User: The target is a bacterial Zn-ribbon-containing protein, or possibly one domain of it: MKTLGSFINKKTLSRGVVIDQQSVFYVFQIVIKDEYGRQGLENIVPISFRDRKIFLKTGSSFWENEILLKRKQIVAKINKEIGGEEIMDVVISQ

The starting design is an 86-residue minibinder: DQERAADELLEREGPALIARARREMGEDLEVDDEELREDLQEALRVAMSFHIRRQGPEIDPRARAQIAAIALRLLKLEIRARRRAQ

The two are predicted to dock like this:
């Protein structure tokens, strides 16, 4: 993630601030690691953040089903760790 | 400005926050202080980013305390998550 993962410039802070994807991914990855360990981290990969949704890719149908089963819990934990209602959903992409 | 504010908070509060994290998580952490400082720097940047989005860019003493508290919680979660991944 070349441009957004390495540096967030002042434009994102001044007007029309959008929640930066790097910060959202940071919290997402910690939550997944805490919940599922290394296997979860390797098999549940965030690919984009838009419209207050985290789009992610899974390594198998097992992990797809796990995410679908726990969607609301995962969203709630991320928002709790952020301290606000910033994330609406997680969505599995192809 | 935002990055500068986070860096200033790291300089001011960082050693105390790291010491608090070690005290609360136990002395058997396999992470050295340099790695914890890097983790805390990122946690502060993230906490600052979300605070500013919700409450605006003004970083007064109350905001600093709130941001530090969020950053400490994120740091402790990272330490716990890392242990479980090992």
């Amino acid at each position: 993630m070349k441009t957004l993962g390495s540096f967030i410039n002042k434009k994102t802070l001044s007007r029309g601030v959008v929640i930066d994807q790097q910060s959202v991914f940071y919290v997402f990855q910690i939550v997944i690691k805490d919940e599922y360990g290394r296997q979860g981290l390797e098999n549940i990969v965030p690919i984009s953040f838009r419209d207050r949704k985290i789009f992610l890719k899974t390594g198998s149908s097992f992990w797809e089903n796990e995410i679908l089963l726990k969607r609301k819990q995962i969203v709630a934990k991320i928002n709790k760790e952020i301290g606000g209602e910033e994330i609406m959903d997680v969505v599995i992409s192809q | 400005d935002q990055e500068r504010a986070a860096d200033e908070l790291l300089e001011r509060e960082g050693p105390a926050l790291i010491a608090r994290a070690r005290r609360e998580m136990g002395e058997d952490l396999e992470v050295d202080d340099e790695e914890l400082r890097e983790d805390l720097q990122e946690a502060l940047r993230v906490a600052m980013s979300f605070h500013i989005r919700r409450q605006g860019p003004e970083i007064d003493p109350r905001a600093r305390a709130q941001i530090a508290a969020i950053a400490l919680r994120l740091l402790k979660l990272e330490i716990r998550a890392r242990r479980r991944a090992q």

Where do they meet?

Expert: The binder's second and third helices lie against a largely helical face of the target. Its hydrophobic middle includes Ile19, Val24, Tyr26, Val27, Ile30 and Ile82. Around it are a loop from Val17 to Asp20 and charged residues such as Lys33, Asp34, Arg38, Glu81 and Glu86. Every structure and binding effect here is computed, not measured.

User: Each step is compared with the parent, the best design so far. What does A43V+V46I+R54L do?

Expert: It comes out far behind in the prediction, with no reliable placement on the target. All three mutations are in helix 2. In the parent, Ala43 grazes target Tyr26, Val46 rests on Ser23 and Tyr26, and Arg54 forms a salt bridge with Glu86 and a hydrogen bond to the Gly83 backbone. Leucine can make neither polar link, though crowding near Tyr26 could also contribute.

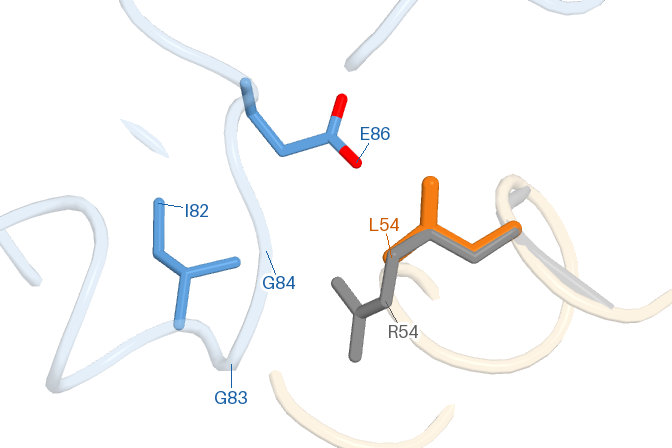
R54L laid onto the parent's pose near target Ile82, Gly83 and Glu86, with the old side chain gray, the new one orange and target residues blue. Here and below, any dashes link polar atoms that lie close in one sampled model; the text goes by what most predictions agree on, which may be fewer bonds.

User: And R53N+L77I?

Expert: Computed binding drops steeply, and the pose is uncertain. Binder Arg53, in helix 2, reaches the target's Val17 backbone and Glu86, while Leu77, in helix 3, nestles against Ile30, Asp34 and Glu81. Asparagine is shorter and neutral, and isoleucine branches closer to the backbone. Either change could be responsible.

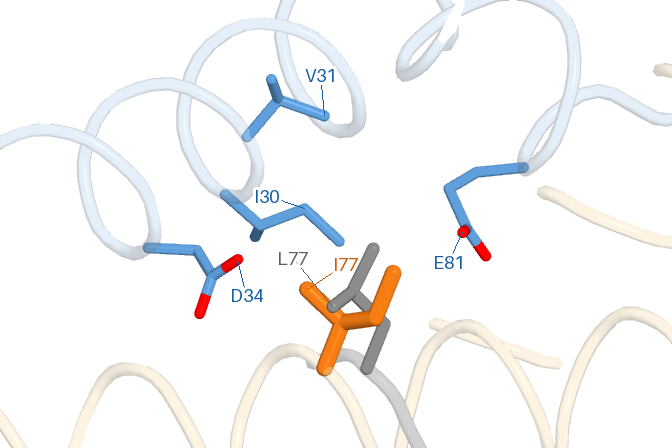
L77I with target Ile30, Val31, Asp34 and Glu81.

User: How does E42Q+R54V fare?

Expert: It is a large predicted loss, without a dependable pose. Binder Glu42, in helix 2, leans on target Tyr26, and glutamine keeps roughly its shape. Valine removes Arg54's salt bridge to Glu86 and suits a helix less well, making it the likelier cause.

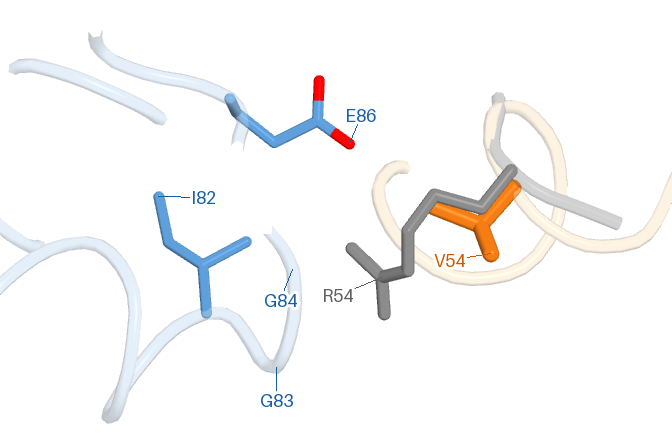
R54V laid onto the parent's pose beside target Ile82, Gly83 and Glu86.

User: What about E3I+V46T?

Expert: Predicted affinity is much lower. Binder position 3, in helix 1, makes no lasting contact before or after. Thr46 still touches target Ser23 and Tyr26, but the Arg54 salt bridge to Glu86 disappears, as does a close approach of binder Arg82 to target Lys33. A hydroxyl may suit this spot less than valine's methyl, although the two mutations are not separated.

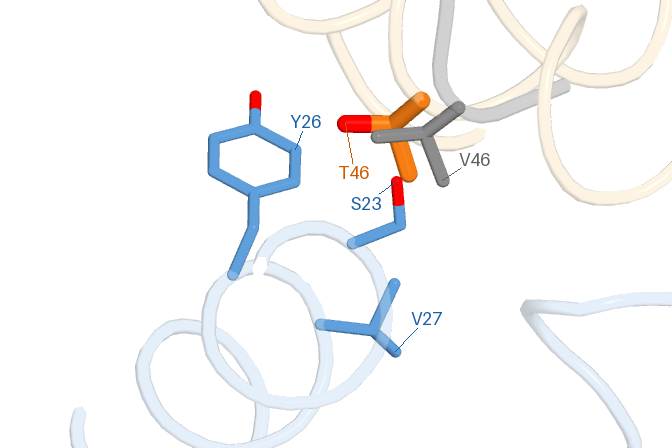
V46T against target Ser23, Tyr26 and Val27.

User: What happens with Q66S?

Expert: It is far inferior by the score. Neither glutamine nor serine at this helix 3 position has a steady hold on the target, yet the binder shifts its pose. The contacts don't explain the result.

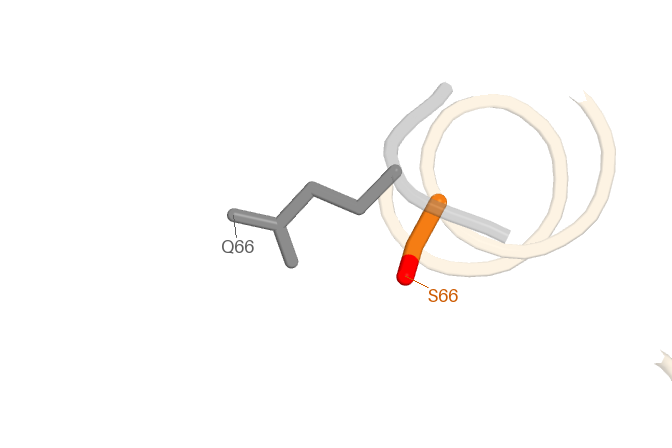
Q66S, with no target residue near enough to draw.

User: And E78M?

Expert: Computed binding goes down sharply, leaving no trustworthy pose. Binder Glu78, in helix 3, lies on target Ile30 and pairs with Lys33. Methionine retains a long side chain but gives up the charge, so it may take up room without a compensating polar interaction.

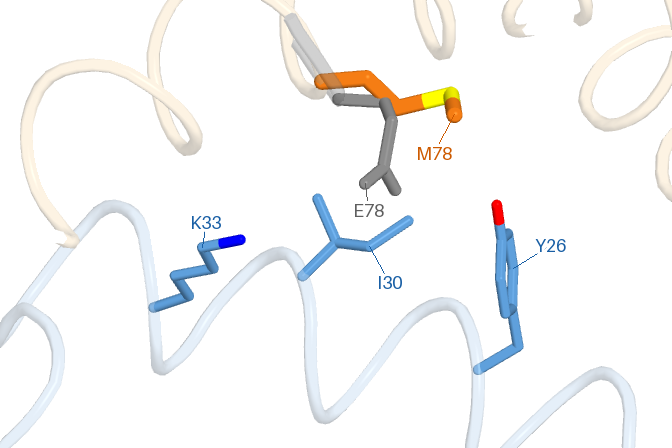
E78M near target Tyr26, Ile30 and Lys33.

User: What does Q2M do?

Expert: Predicted affinity is about the same, and the parent is kept. This position at the start of the binder's first helix has no persistent target contact with either side chain.

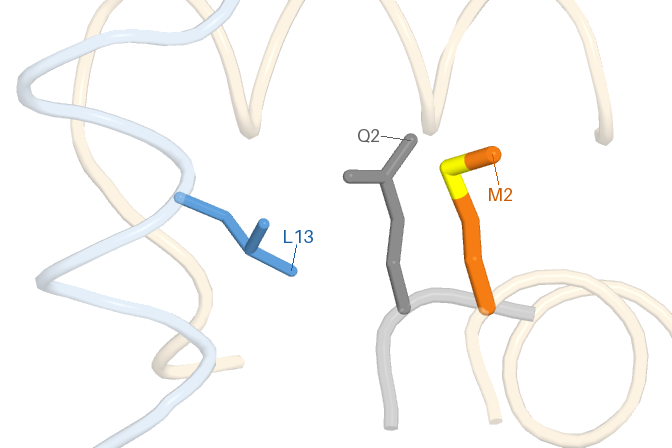
Q2M and target Leu13.

User: How about Q2I+R54Y?

Expert: The pair falls far behind in the prediction and cannot be placed reliably. Since binder position 2 tolerates methionine, suspicion falls on Tyr54, whose neutral ring cannot form a salt bridge with target Glu86. Each Arg54 replacement has come with another mutation, so this remains an inference.

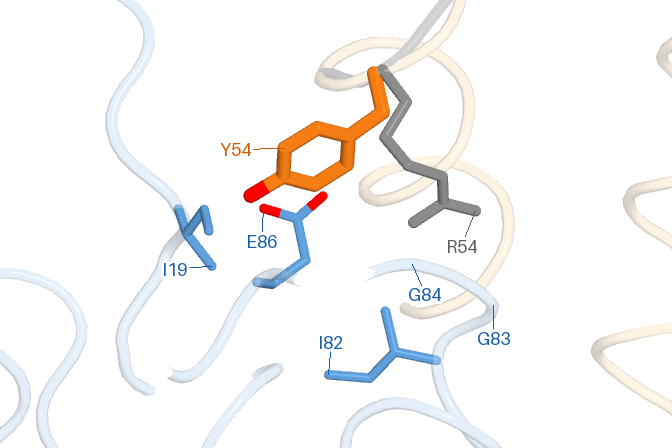
R54Y laid onto the parent's pose among target Ile19, Ile82, Gly83 and Glu86.

User: And R73F+R80H?

Expert: A large predicted loss results, with the pose in doubt. In helix 3, binder Arg73 hydrogen-bonds to the backbone of target Lys80 and Glu81 and pairs with Glu81's charge. Binder Arg80 pairs with Asp34, despite the like charge of target Lys77 nearby. Phenylalanine and a mostly neutral histidine probably serve these acidic partners poorly.

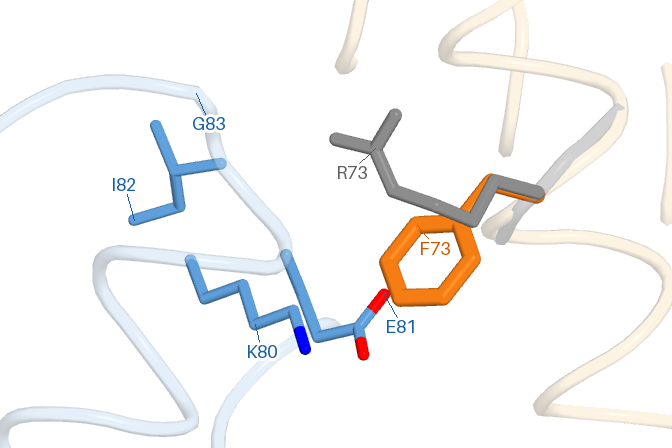
R73F laid onto the parent's pose by target Lys80, Glu81 and Ile82.

User: What comes of E42A+A43N?

Expert: Predicted affinity is far lower, and no clear binding arrangement emerges. Binder Glu42 covers part of target Tyr26, which Ala43 just brushes. Shortening one may uncover the ring, while enlarging the other may crowd it.

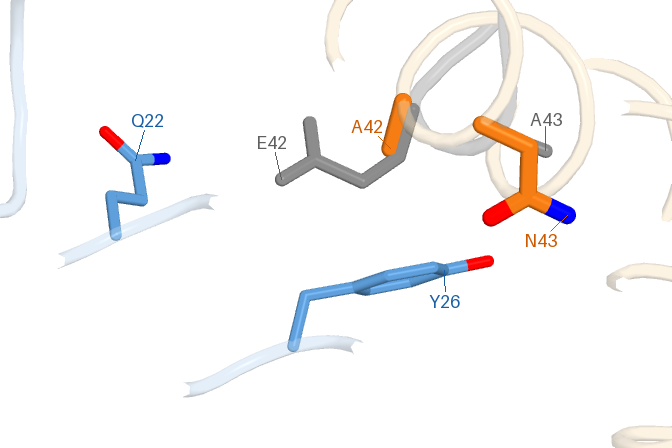
E42A and A43N laid onto the parent's pose near target Gln22 and Tyr26.

User: What about R82D?

Expert: It comes out ahead in the prediction and becomes the parent. Binder Arg82, late in helix 3, puts a positive charge close to target Lys33. Aspartate turns that likely repulsion into a salt bridge, a plausible source of the gain. Binder Glu78 also changes partners, leaving Lys33 and hydrogen-bonding to Tyr26.

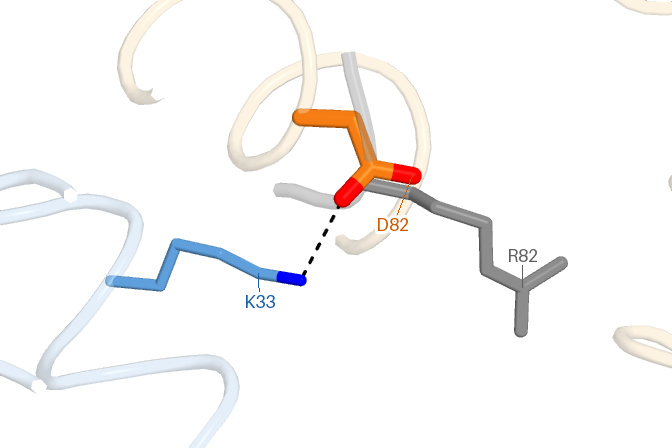
R82D beside target Lys33.

User: From there, how does E78M+D82M do?

Expert: Computed binding falls a long way, and the pose becomes unreliable. The methionines remove the acidic groups behind binder Glu78's hydrogen bond to target Tyr26 and Asp82's salt bridge to Lys33. E78M alone is already a predicted loss in the starting design, so the share due to D82M is unclear.

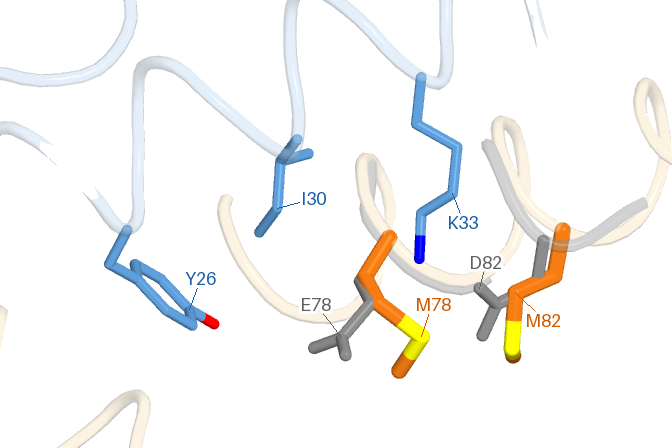
E78M and D82M laid onto the parent's pose near target Tyr26, Ile30 and Lys33.

User: And L77Q?

Expert: By the score it is far inferior, with no convincing pose. Binder Leu77 fits against target Ile30 and Glu81. A polar amide probably makes a poor cover for Ile30's hydrophobic surface. Together with the earlier isoleucine variant, this suggests that shape may matter as well as hydrophobicity.

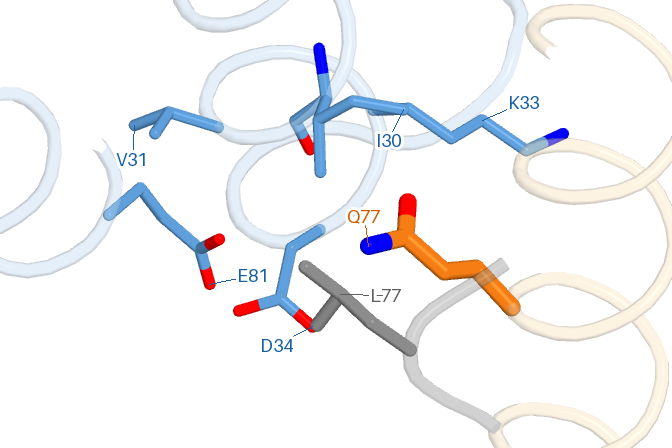
L77Q among target Ile30, Val31, Asp34 and Glu81.

User: What does S49N+R53S do?

Expert: It gives a predicted gain, and both mutations are carried forward. In the parent, Ser49 of helix 2 only skims target Asp20 and Ser23. The longer Asn49 hydrogen-bonds to the Asp20 backbone and to Ser23. Ser53 gives up arginine's hydrogen bond to the Val18 backbone but sits against Val18 and Ile19, and binder Ile52 now meets Val17. The helix may fit the loop more closely, though neither mutation can be credited alone.

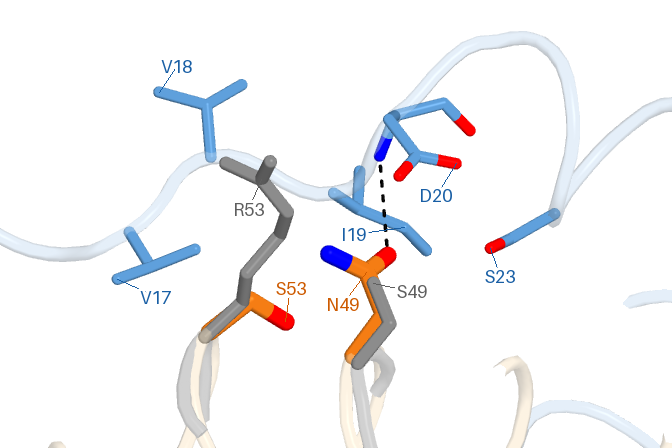
S49N and R53S along target Val17 to Asp20 and Ser23.

User: How about I52M?

Expert: Computed binding is essentially unchanged, so the parent stays. Isoleucine and methionine at this helix 2 position both touch target Val17, which seems to accept either hydrophobic shape.

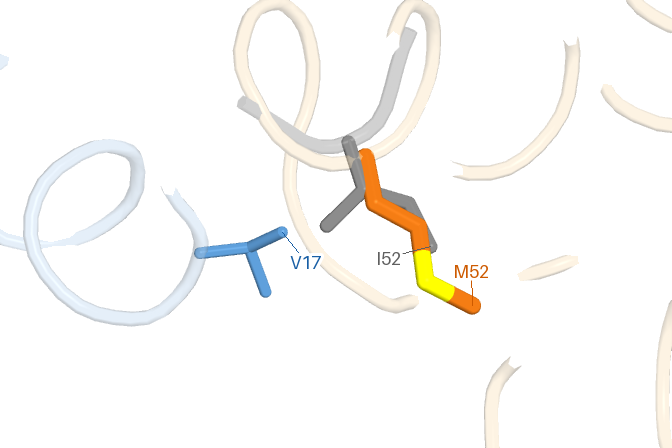
I52M next to target Val17.

User: And S53L+R80K+A85D?

Expert: That combination comes out well behind in the prediction. Binder Leu53 extends to target Val17, Lys80 keeps the salt bridge to Asp34, and Asp85, at the end of helix 3, contacts Gly37 and Arg38 where alanine touched Lys33. However, binder Ile52 loses Val17, Asn49 trades Asp20's backbone for its side chain, and Arg84 loses its salt bridge to Asp34. The new contacts may come at the expense of the existing fit.

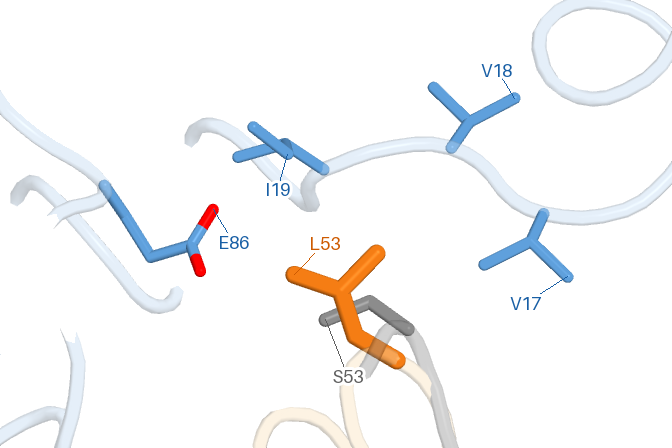
S53L with target Val17, Val18, Ile19 and Glu86.

User: What happens with S53W+E78W?

Expert: Predicted affinity is markedly lower. Binder Trp53 spreads over target Val17 to Ile19, and Trp78 lies on Ile30 and Lys33 without glutamate's hydrogen bond to Tyr26. The pose moves, separating binder Ile52 from Val17 and Ala85 from Lys33. One or both rings may be too bulky.

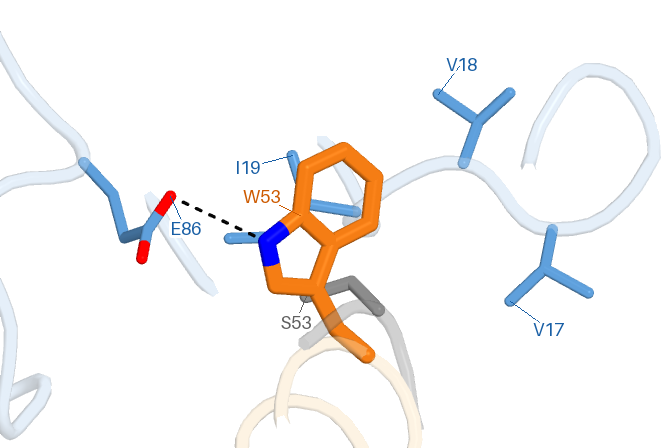
S53W with target Val17, Val18, Ile19 and Glu86.

User: And L74V?

Expert: The prediction is about level, and the mutation is not kept. Binder Leu74, in helix 3, rests on target Tyr26, whereas the smaller valine only brushes Tyr26, Ile30 and Glu81. Binder Ser53 gains contact with Val17, and Arg84 loses a hydrogen bond to the Asp34 backbone. Some loss of bulk appears tolerable here.

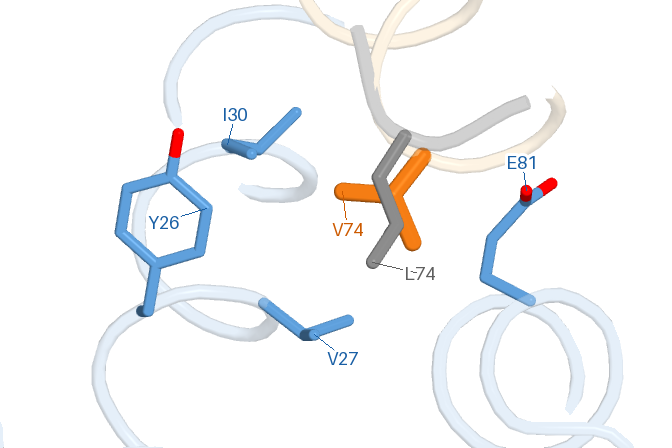
L74V near target Tyr26, Val27, Ile30 and Glu81.

User: What about I52M+R64V+E78A?

Expert: Computed binding goes up, and all three mutations are kept. Binder Met52 still touches target Val17, and position 64, in helix 3, has no steady contact before or after. Ala78 gives up the hydrogen bond to Tyr26 but stays against Ile30, while binder Ala85 gains a backbone hydrogen bond to Arg38. A small residue at 78 may let the helix settle where methionine and tryptophan do not. I52M alone makes little difference, but the contributions of R64V and E78A are not isolated.

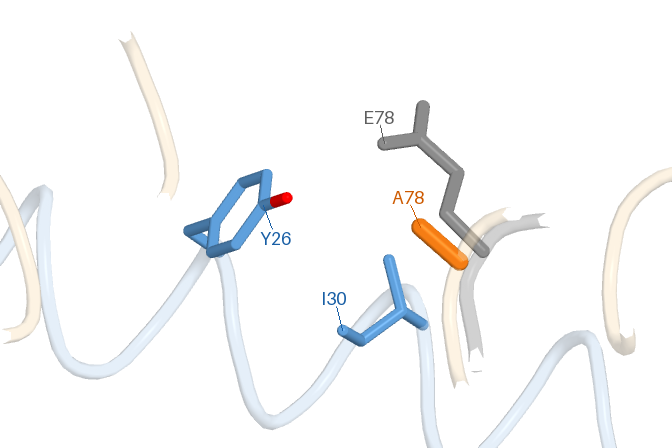
E78A beside target Tyr26 and Ile30.

User: Which design is best overall?

Expert: The one just formed, carrying S49N+I52M+R53S+R64V+E78A+R82D. It is far superior to the start by the score, and its interface is modelled with confidence.

Its sequence is: DQERAADELLEREGPALIARARREMGEDLEVDDEELREDLQEALRVAMNFHMSRQGPEIDPRAVAQIAAIALRLLKLAIRADRRAQ

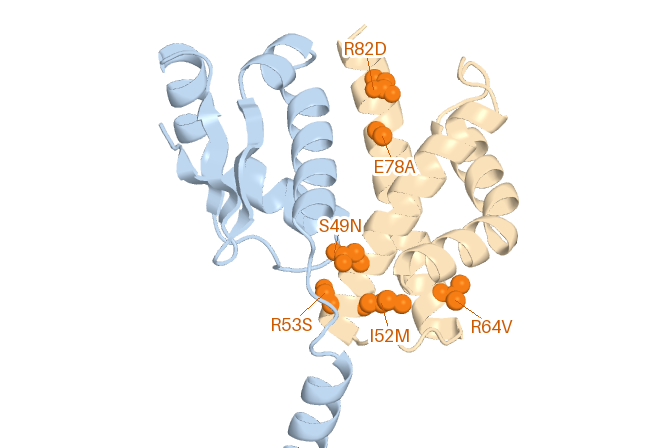
The whole final complex, with the target pale blue, the binder pale orange and side chains that differ from the start as orange spheres.

User: So what does this target want from a binder?

Expert: The predictions favor a snug hydrophobic center. Binder Phe50, never varied, contacts target Ile19, Val24, Val27 and Ile82. Val46 and the side chain of Glu42 lie on Tyr26, and Leu77 covers Ile30. Position 78 can be as small as alanine, while 74 accepts leucine or valine.

Along the target's loop, they favor Asn49 for hydrogen bonding together with a small Ser53, and isoleucine or methionine at 52 against Val17. Around the rim, they favor complementary charges: binder Asp82 opposite Lys33, Arg54 opposite Glu86, Arg73 by Glu81, and Arg80 and Arg84 opposite Asp34.

They argue against a positive charge facing Lys33, glutamine at 77 and methionine at 78. Serine at 66 is also disfavored, although it lies outside the interface. Less certainly, because the evidence comes from combined mutations, they suggest avoiding bulky hydrophobic residues at 53, tryptophan at 78, and neutral replacements for the arginines at 54, 73 and 80.